# Side-chain chemistry of a nanobody against a DUF4160 protein

How does a binder hold a surface where charges and hydrocarbon lie side by side? Covering nonpolar groups releases ordered water, but covering a charge is costly unless a partner replaces the water it loses. A site on a DUF4160 domain-containing protein from Betaproteobacteria poses this problem, mixing acidic, basic and nonpolar residues across helix, strand and loop.

Target sequence: MAPTIVRDGQFRLFFFSREEKRIHVHVAHPDGEAKFWLMPEVTLAVNMGLSPLQLRQAQAVVDAHFTEIEDAWRRHFGS

Starting nanobody (VHH): EVQLQASGGGLVQAGGSLRLSCAASGRISESDSVAWFRQAPGKEREFVTAIRGIRGFTSYTDSVKGRFTISRDNAKNTVYLEMNSLKPEDTAVYYCATGFILTLEDLRREGSYDYWGQGTQVTVSS

Co-folded model of the target and the binder:
Amino acid sequence: MAPTIVRDGQFRLFFFSREEKRIHVHVAHPDGEAKFWLMPEVTLAVNMGLSPLQLRQAQAVVDAHFTEIEDAWRRHFGS
Amino acid sequence: EVQLQASGGGLVQAGGSLRLSCAASGRISESDSVAWFRQAPGKEREFVTAIRGIRGFTSYTDSVKGRFTISRDNAKNTVYLEMNSLKPEDTAVYYCATGFILTLEDLRREGSYDYWGQGTQVTVSS
Repeated sequence: MAPTIVRDGQFRLFFFSREEKRIHVHVAHPDGEAKFWLMPEVTLAVNMGLSPLQLRQAQAVVDAHFTEIEDAWRRHFGS
Repeated sequence: EVQLQASGGGLVQAGGSLRLSCAASGRISESDSVAWFRQAPGKEREFVTAIRGIRGFTSYTDSVKGRFTISRDNAKNTVYLEMNSLKPEDTAVYYCATGFILTLEDLRREGSYDYWGQGTQVTVSS
């Protein structure tokens, strides 16, 4: 299980770094998971089972923690 | 539920300026997007510009870049469109719309927006 960057409510944010160099974050929820790109804007990359409401909530969580995610990405992948 | 009121249109000479306002009644989340579309006589409604999300990302159709500026005042729950160097080709009914937009491609699609204001007429004489 990849390490958690942030927990916010029912959402757990983590990196799945082996597959992609483009800055992104995965958002896990009991009902599913989604992947978001961070640049140039927070946008949905993949949805695996989240409802439209859950996607709105997930995007809001990513936006609210944007700087923390960006900093964690640099620490994890940038030396 | 959101109701949008677009205003500020009018008749202006080519080269002139106008400022349109899109005031919302009801809540617009800072995560939502607001867009301006326009429809010229005999043409399909087209994307003009949008401001998206908490970070305020902006997008413009090519024909208005450098001349139009979209901005947002969250305290007033209002989005503005500053239009400078107006051309006769900018003559249209301008509509504002709001919705929750997941991708940048969808930002430019009128079908992505859930709530629409009544249009405001902009007429640019030569």

All structures and binding effects here are computed, with no experimental measurement behind them. Numbering is sequential along each chain and follows no antibody scheme. Substitutions are always in the binder, chosen by a script and made on the running best, which begins as the starting nanobody.

## Design 1: R55S and I101V

R55, in CDR2, lies against target F66, while I101, in CDR3, only grazes target Q59. With both side chains shortened, predicted binding is far weaker, and no reliable pose emerges. Serine probably cannot reach the aromatic ring, although the pairing leaves the blame unassigned.

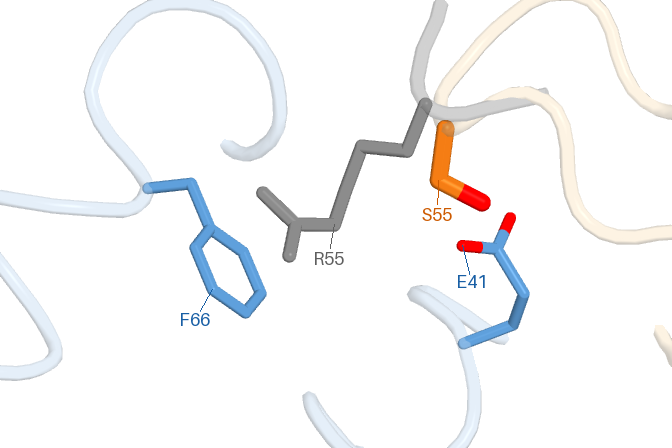
R55S, overlaid on the earlier pose near target E41 and F66, with the old side chain gray, the new one orange and target residues blue. Dashes in these pictures mark polar contacts in a single prediction; only those that persist from model to model count as bonds in the text.

## Design 2: I54V and F100D

I54 of CDR2 rests on target D63, and F100 of CDR3 covers target R56 and Q59. The design underperforms badly in silico and cannot be placed with confidence. Aspartate might seem a natural partner for arginine, but it gives up a broad ring for a small charge that is costly to bury. The smaller valine may also contribute.

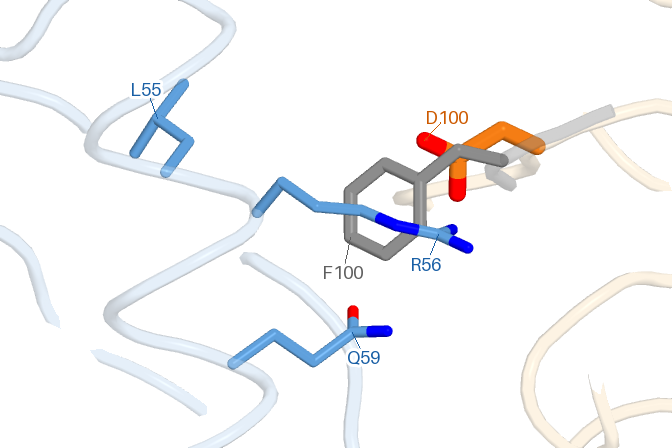
F100D beside target L55, R56 and Q59.

## Design 3: R52I

R52, in CDR2, forms a salt bridge with target E41 and hydrogen bonds to target Q59 and the backbone of target V42. Predicted affinity decreases sharply, leaving the pose uncertain. Isoleucine has neither a charge nor a side-chain donor, so it would leave these polar groups without their partner.

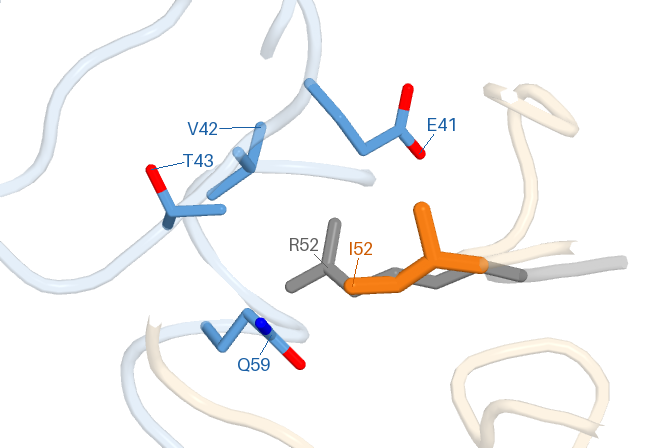
R52I among target E41, V42, T43 and Q59.

## Design 4: F57K

F57, in CDR2, lays its ring against target E41. With lysine here, predicted binding is much weaker and no dependable complex is modelled. A nearby acid does not guarantee a useful salt bridge: this position seems to need a flat packing surface, and binder R52 already pairs with that glutamate.

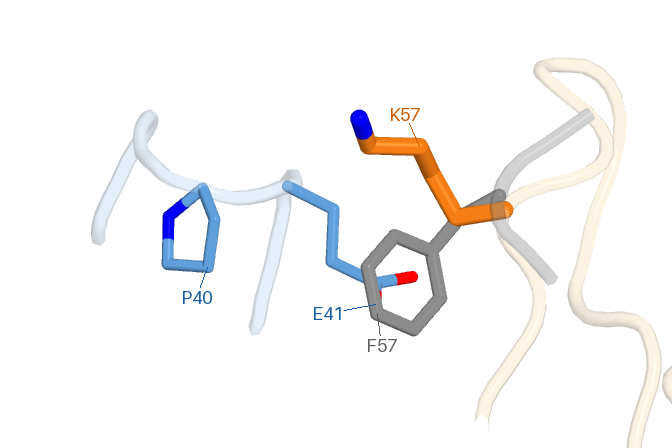
F57K next to target P40 and E41.

## Design 5: S31F and R52K

S31, in CDR1, brushes target Q59 and D63, while R52 engages target E41, V42 and Q59. The pair outperforms the starting nanobody in silico and becomes the running best.

F31 makes no lasting contact with the target. K52 gives up the bond to Q59, keeps the salt bridge and the bond to the V42 backbone, and now also packs against E41. Lysine may fit this loop more snugly, but neither substitution is tested alone.

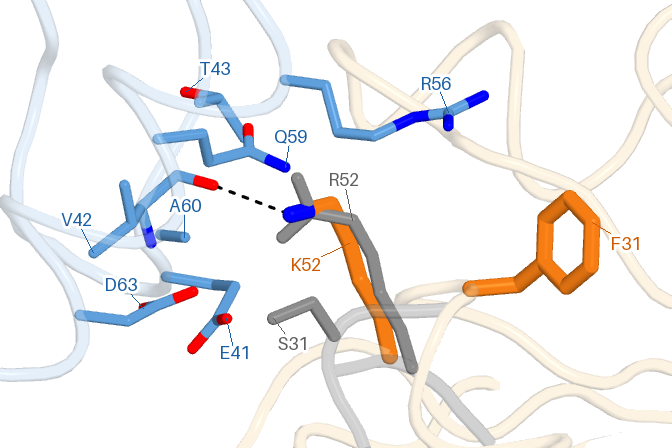
R52K and S31F, with target residues including E41, V42, Q59 and D63.

## Design 6: G53K and F100L

G53, in CDR2, has only marginal contact with target E41, and F100 rests across target R56 and Q59. A large decrease in predicted affinity follows, with no trustworthy pose. Leucine keeps the hydrophobicity but lacks the flat face, while replacing glycine could crowd or strain CDR2. Either could be responsible.

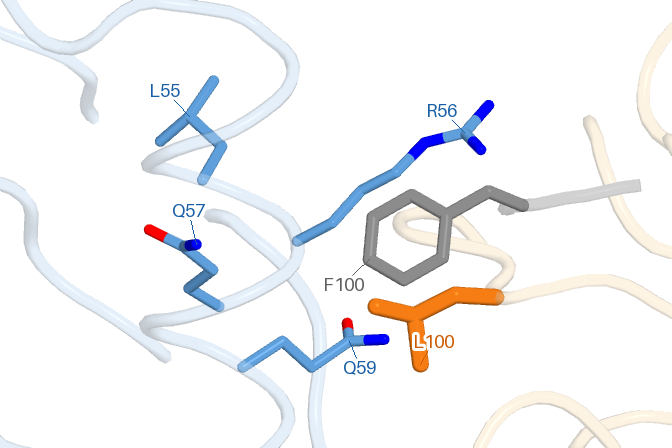
F100L near target L55, R56, Q57 and Q59.

## Design 7: F31R

F31 has no consistent partner on the target. Predicted binding is essentially unchanged with arginine, so F31 stays. R31 likewise finds no partner, although binder R55 gains a salt bridge to target D63. Such different side chains probably behave alike because neither is engaged in the interface.

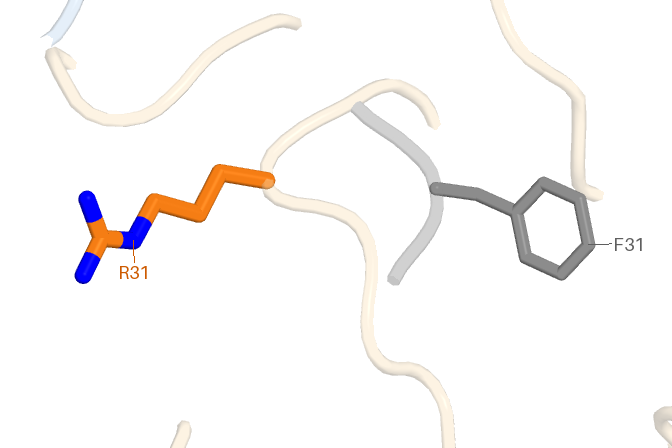
F31R, with the old binder overlaid on the new pose and no target residue close enough to draw.

## Design 8: F31L and K52R

F31 makes no stable target contact, whereas K52 packs and pairs with target E41 and bonds to the target V42 backbone. This combination underperforms the running best in silico.

L31 remains unengaged, and R52 recovers its hydrogen bond to target Q59 but loses the packing on E41. Since position 31 tolerates arginine, the change at 52 is the likelier cause. An extra hydrogen bond need not mean a better design.

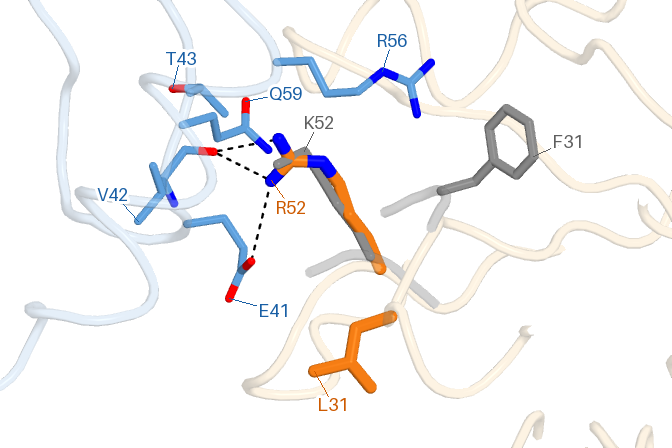
K52R and F31L, with target E41, V42, T43, R56 and Q59.

## Design 9: I54P and T103Q

I54 sits against target D63, and T103, in CDR3, skims target T43 and L44. Predicted affinity increases, and both substitutions join the running best.

P54 still packs on D63, and Q103 touches its neighbors only lightly. The notable change is next to the proline, where binder R55 gains a salt bridge to D63. Proline restricts the backbone and may help position this arginine. However, the same bridge brings no benefit in design 7, and glutamine could share the credit.

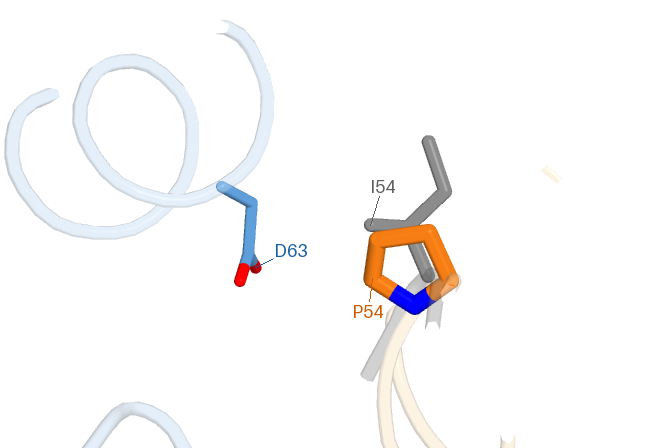
I54P against target D63.

## Design 10: R55K

In the running best, R55 forms salt bridges with target E41 and D63 while packing on target F66. Lysine makes predicted binding far weaker, and the model settles on no convincing pose. Charge alone appears insufficient. Arginine's longer reach and flat guanidinium group probably let it span the acids beside the ring in a way that lysine cannot.

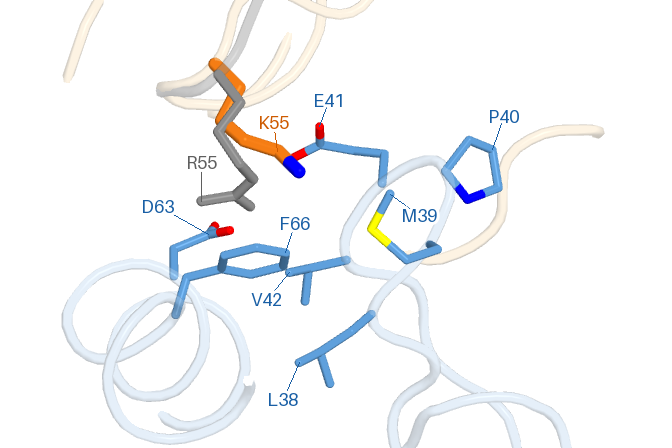
R55K, with target residues including E41, D63 and F66.

## Design 11: D32Q

D32, in CDR1, initially paired with target R56 but now hydrogen-bonds to target Q59. The variant performs about equally in silico, and D32 is retained. Q32 holds no persistent contact, which suggests that the aspartate's bond adds little, perhaps because water can replace it.

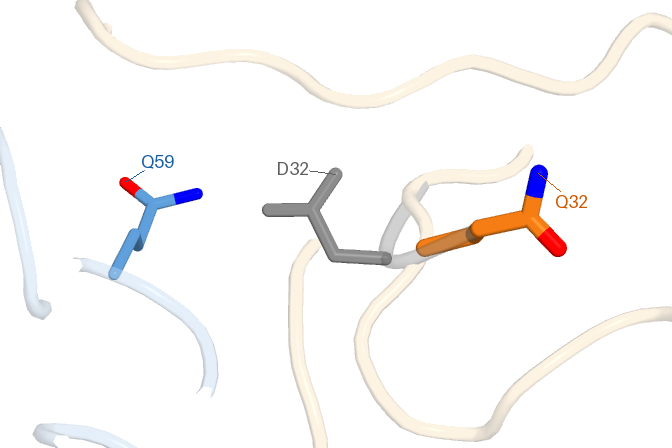
D32Q near target Q59.

## Design 12: L102Y

L102, in CDR3, makes a backbone-to-backbone hydrogen bond with target L44 and packs against target L44, L55 and Q59. Predicted binding is stronger with tyrosine, which is carried forward.

Y102 preserves these contacts, extends its packing to target R56 and hydrogen-bonds to that residue's backbone. Binder R55 also gains a bond to the backbone of target D63. Tyrosine plausibly suits this spot because its ring covers the nonpolar patch while its hydroxyl reaches a polar group on the helix.

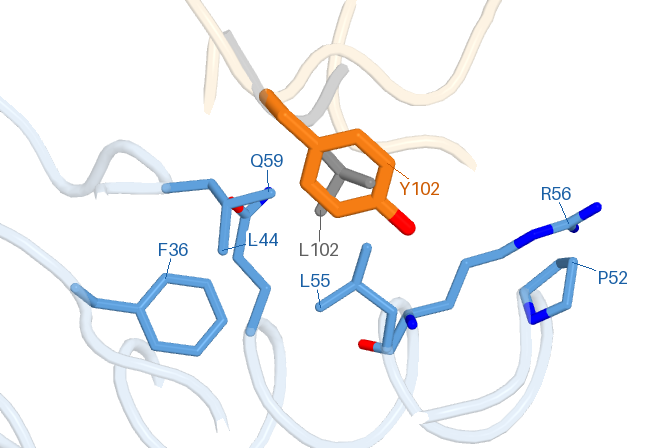
L102Y among target F36, L44, P52, L55, R56 and Q59.

## Design 13: F100L and Y102L

F100 packs on target R56 and Q59, while Y102 spans target L44, L55, R56 and Q59. With leucine at both positions, predicted affinity decreases greatly.

L100 touches only R56, and L102 loses both the packing and the hydrogen bond to that residue. Bonds from binder R55 to the target D63 backbone and from binder Q103 to the target L44 backbone also disappear. Removing both rings seems to loosen the wider interface.

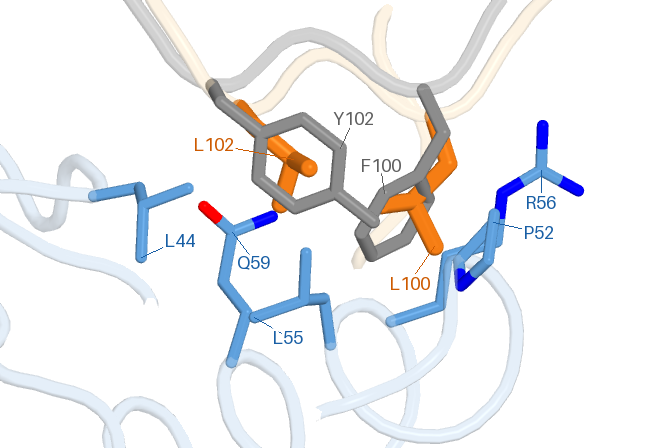
Y102L and F100L, with target L44, P52, L55, R56 and Q59.

## Design 14: S29V and Y102L

S29, in CDR1, has no regular target contact, and Y102 reaches from target L44 to R56. The design underperforms in silico.

V29 stays unengaged, and L102 again lets go of R56. Binder D114 picks up a salt bridge to R56, while binder K52 loses its bridge to target E41. Loss of the tyrosine is the likely cause, consistent with design 12. The steeper fall in design 13 suggests that F100 matters in its own right.

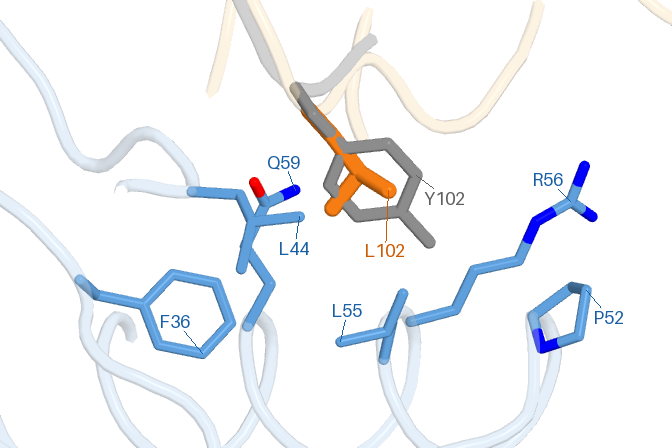
Y102L, with target F36, L44, P52, L55, R56 and Q59.

## Design 15: K52L and L104T

K52 engages target E41 and the target V42 backbone, and L104, in CDR3, packs on target T43. Predicted binding is much weaker, with no credible pose. As with isoleucine in design 3, a hydrocarbon at 52 cannot satisfy the acid or the backbone. Any separate cost of threonine remains unknown.

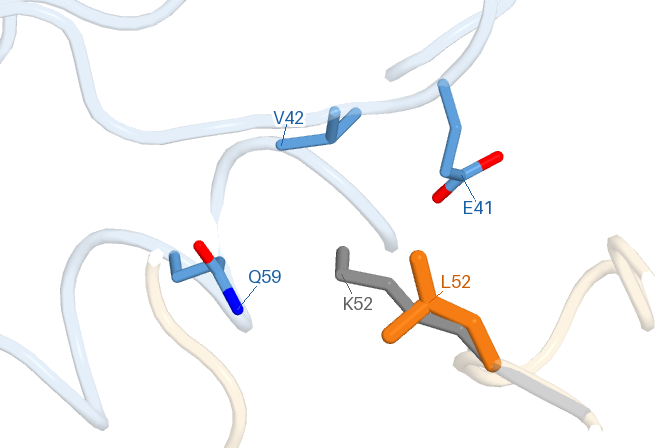
K52L, overlaid on the earlier pose near target E41, V42 and Q59.

## Design 16: R55E

R55 bridges target E41 and D63, bonds to the D63 backbone and leans on target F66. Reversing its charge brings a steep decrease in predicted affinity and leaves the binder's placement unresolved. Glutamate would face carboxylates that repel it, and even lysine does not serve here.

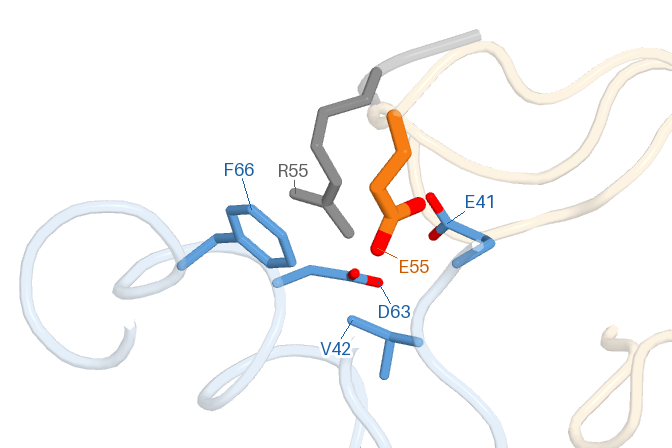
R55E, overlaid on the earlier pose near target E41, V42, D63 and F66.

## Design 17: K52F and L104S

K52 pairs with target E41 and bonds to target V42, while L104 covers target T43. The variant underperforms by a wide margin in silico and yields no secure pose. Phenylalanine at 52 offers bulk without charge or donors, and serine removes most of the packing surface at 104. Their effects cannot be separated.

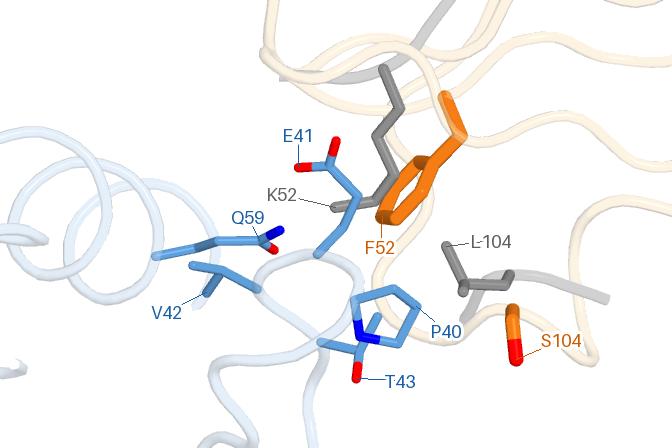
K52F and L104S, with target P40, E41, V42, T43 and Q59.

## Design 18: Q103V

Q103 hydrogen-bonds to the backbone of target L44 in the running best. Predicted affinity holds roughly steady with valine, and glutamine is kept. V103 only grazes target T43 and L44, so the bond appears dispensable. This hints that proline matters more than glutamine in design 9.

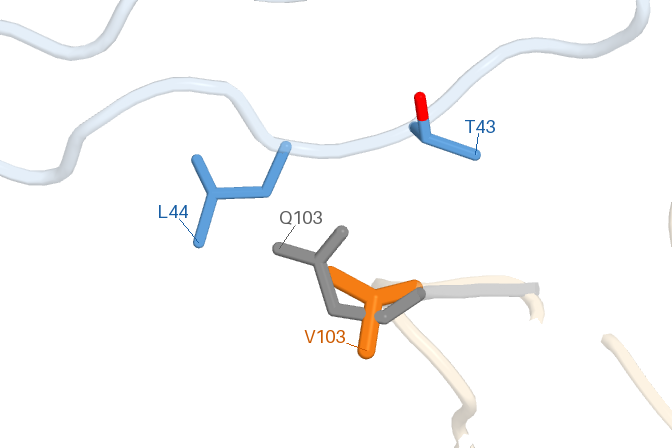
Q103V beside target T43 and L44.

## Design 19: R55K and Y102N

R55 contacts target E41, D63 and F66, and Y102 lies across target L44, L55, R56 and Q59. Predicted binding is far weaker, and no well-defined pose is found. R55K alone causes a large loss in design 10, so little can be concluded about asparagine, though it would cover less of the nonpolar patch.

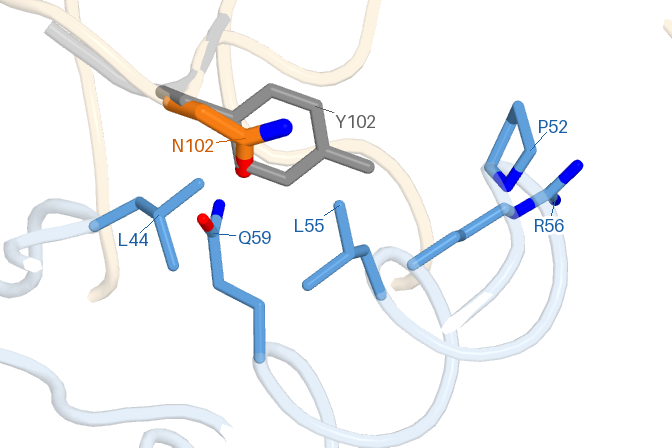
Y102N near target L44, P52, L55, R56 and Q59.

## The best design and what this target wants

Design 12 is the overall best, carrying S31F, R52K, I54P, L102Y and T103Q. It outperforms the starting nanobody by a large margin in silico, and its interface is modelled with confidence.

Final sequence: EVQLQASGGGLVQAGGSLRLSCAASGRISEFDSVAWFRQAPGKEREFVTAIKGPRGFTSYTDSVKGRFTISRDNAKNTVYLEMNSLKPEDTAVYYCATGFIYQLEDLRREGSYDYWGQGTQVTVSS

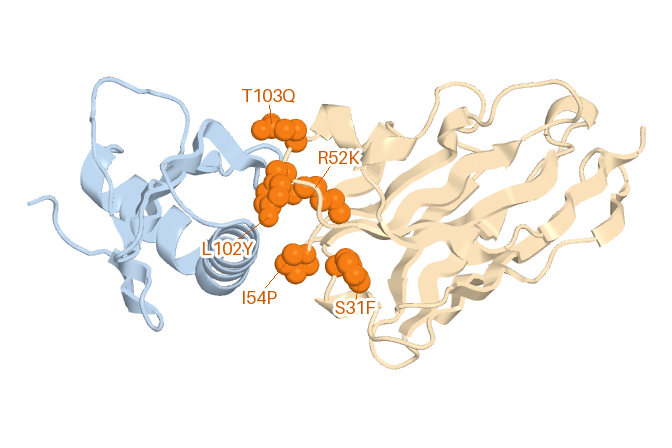
The final complex, with the target pale blue, the binder pale orange and side chains that differ from the start as orange spheres.

The predictions favor a CDR2 that answers the target's acids with specific cations. Binder position 55 needs arginine to reach target E41, D63 and F66. Position 52 needs a positive hydrogen-bond donor for target E41 and the V42 backbone, with lysine apparently preferred. F57 supplies a ring against target P40 and E41, and proline at 54 may help shape the loop.

In CDR3, the predictions favor aromatic rings: F100 over target R56 and Q59, and Y102 across target L44, L55, R56 and Q59, with its backbone bonded to L44. L104 packs on target T43, though its contribution is never isolated. Binder positions 31, 32 and 103 tolerate the single substitutions tried.

The changes to avoid are nonpolar residues at 52, replacement of the arginine at 55 even by lysine, and loss of the rings at 57, 100 or 102. In these models, a complementary charge appears to help only when the side chain carrying it also has the right reach and shape.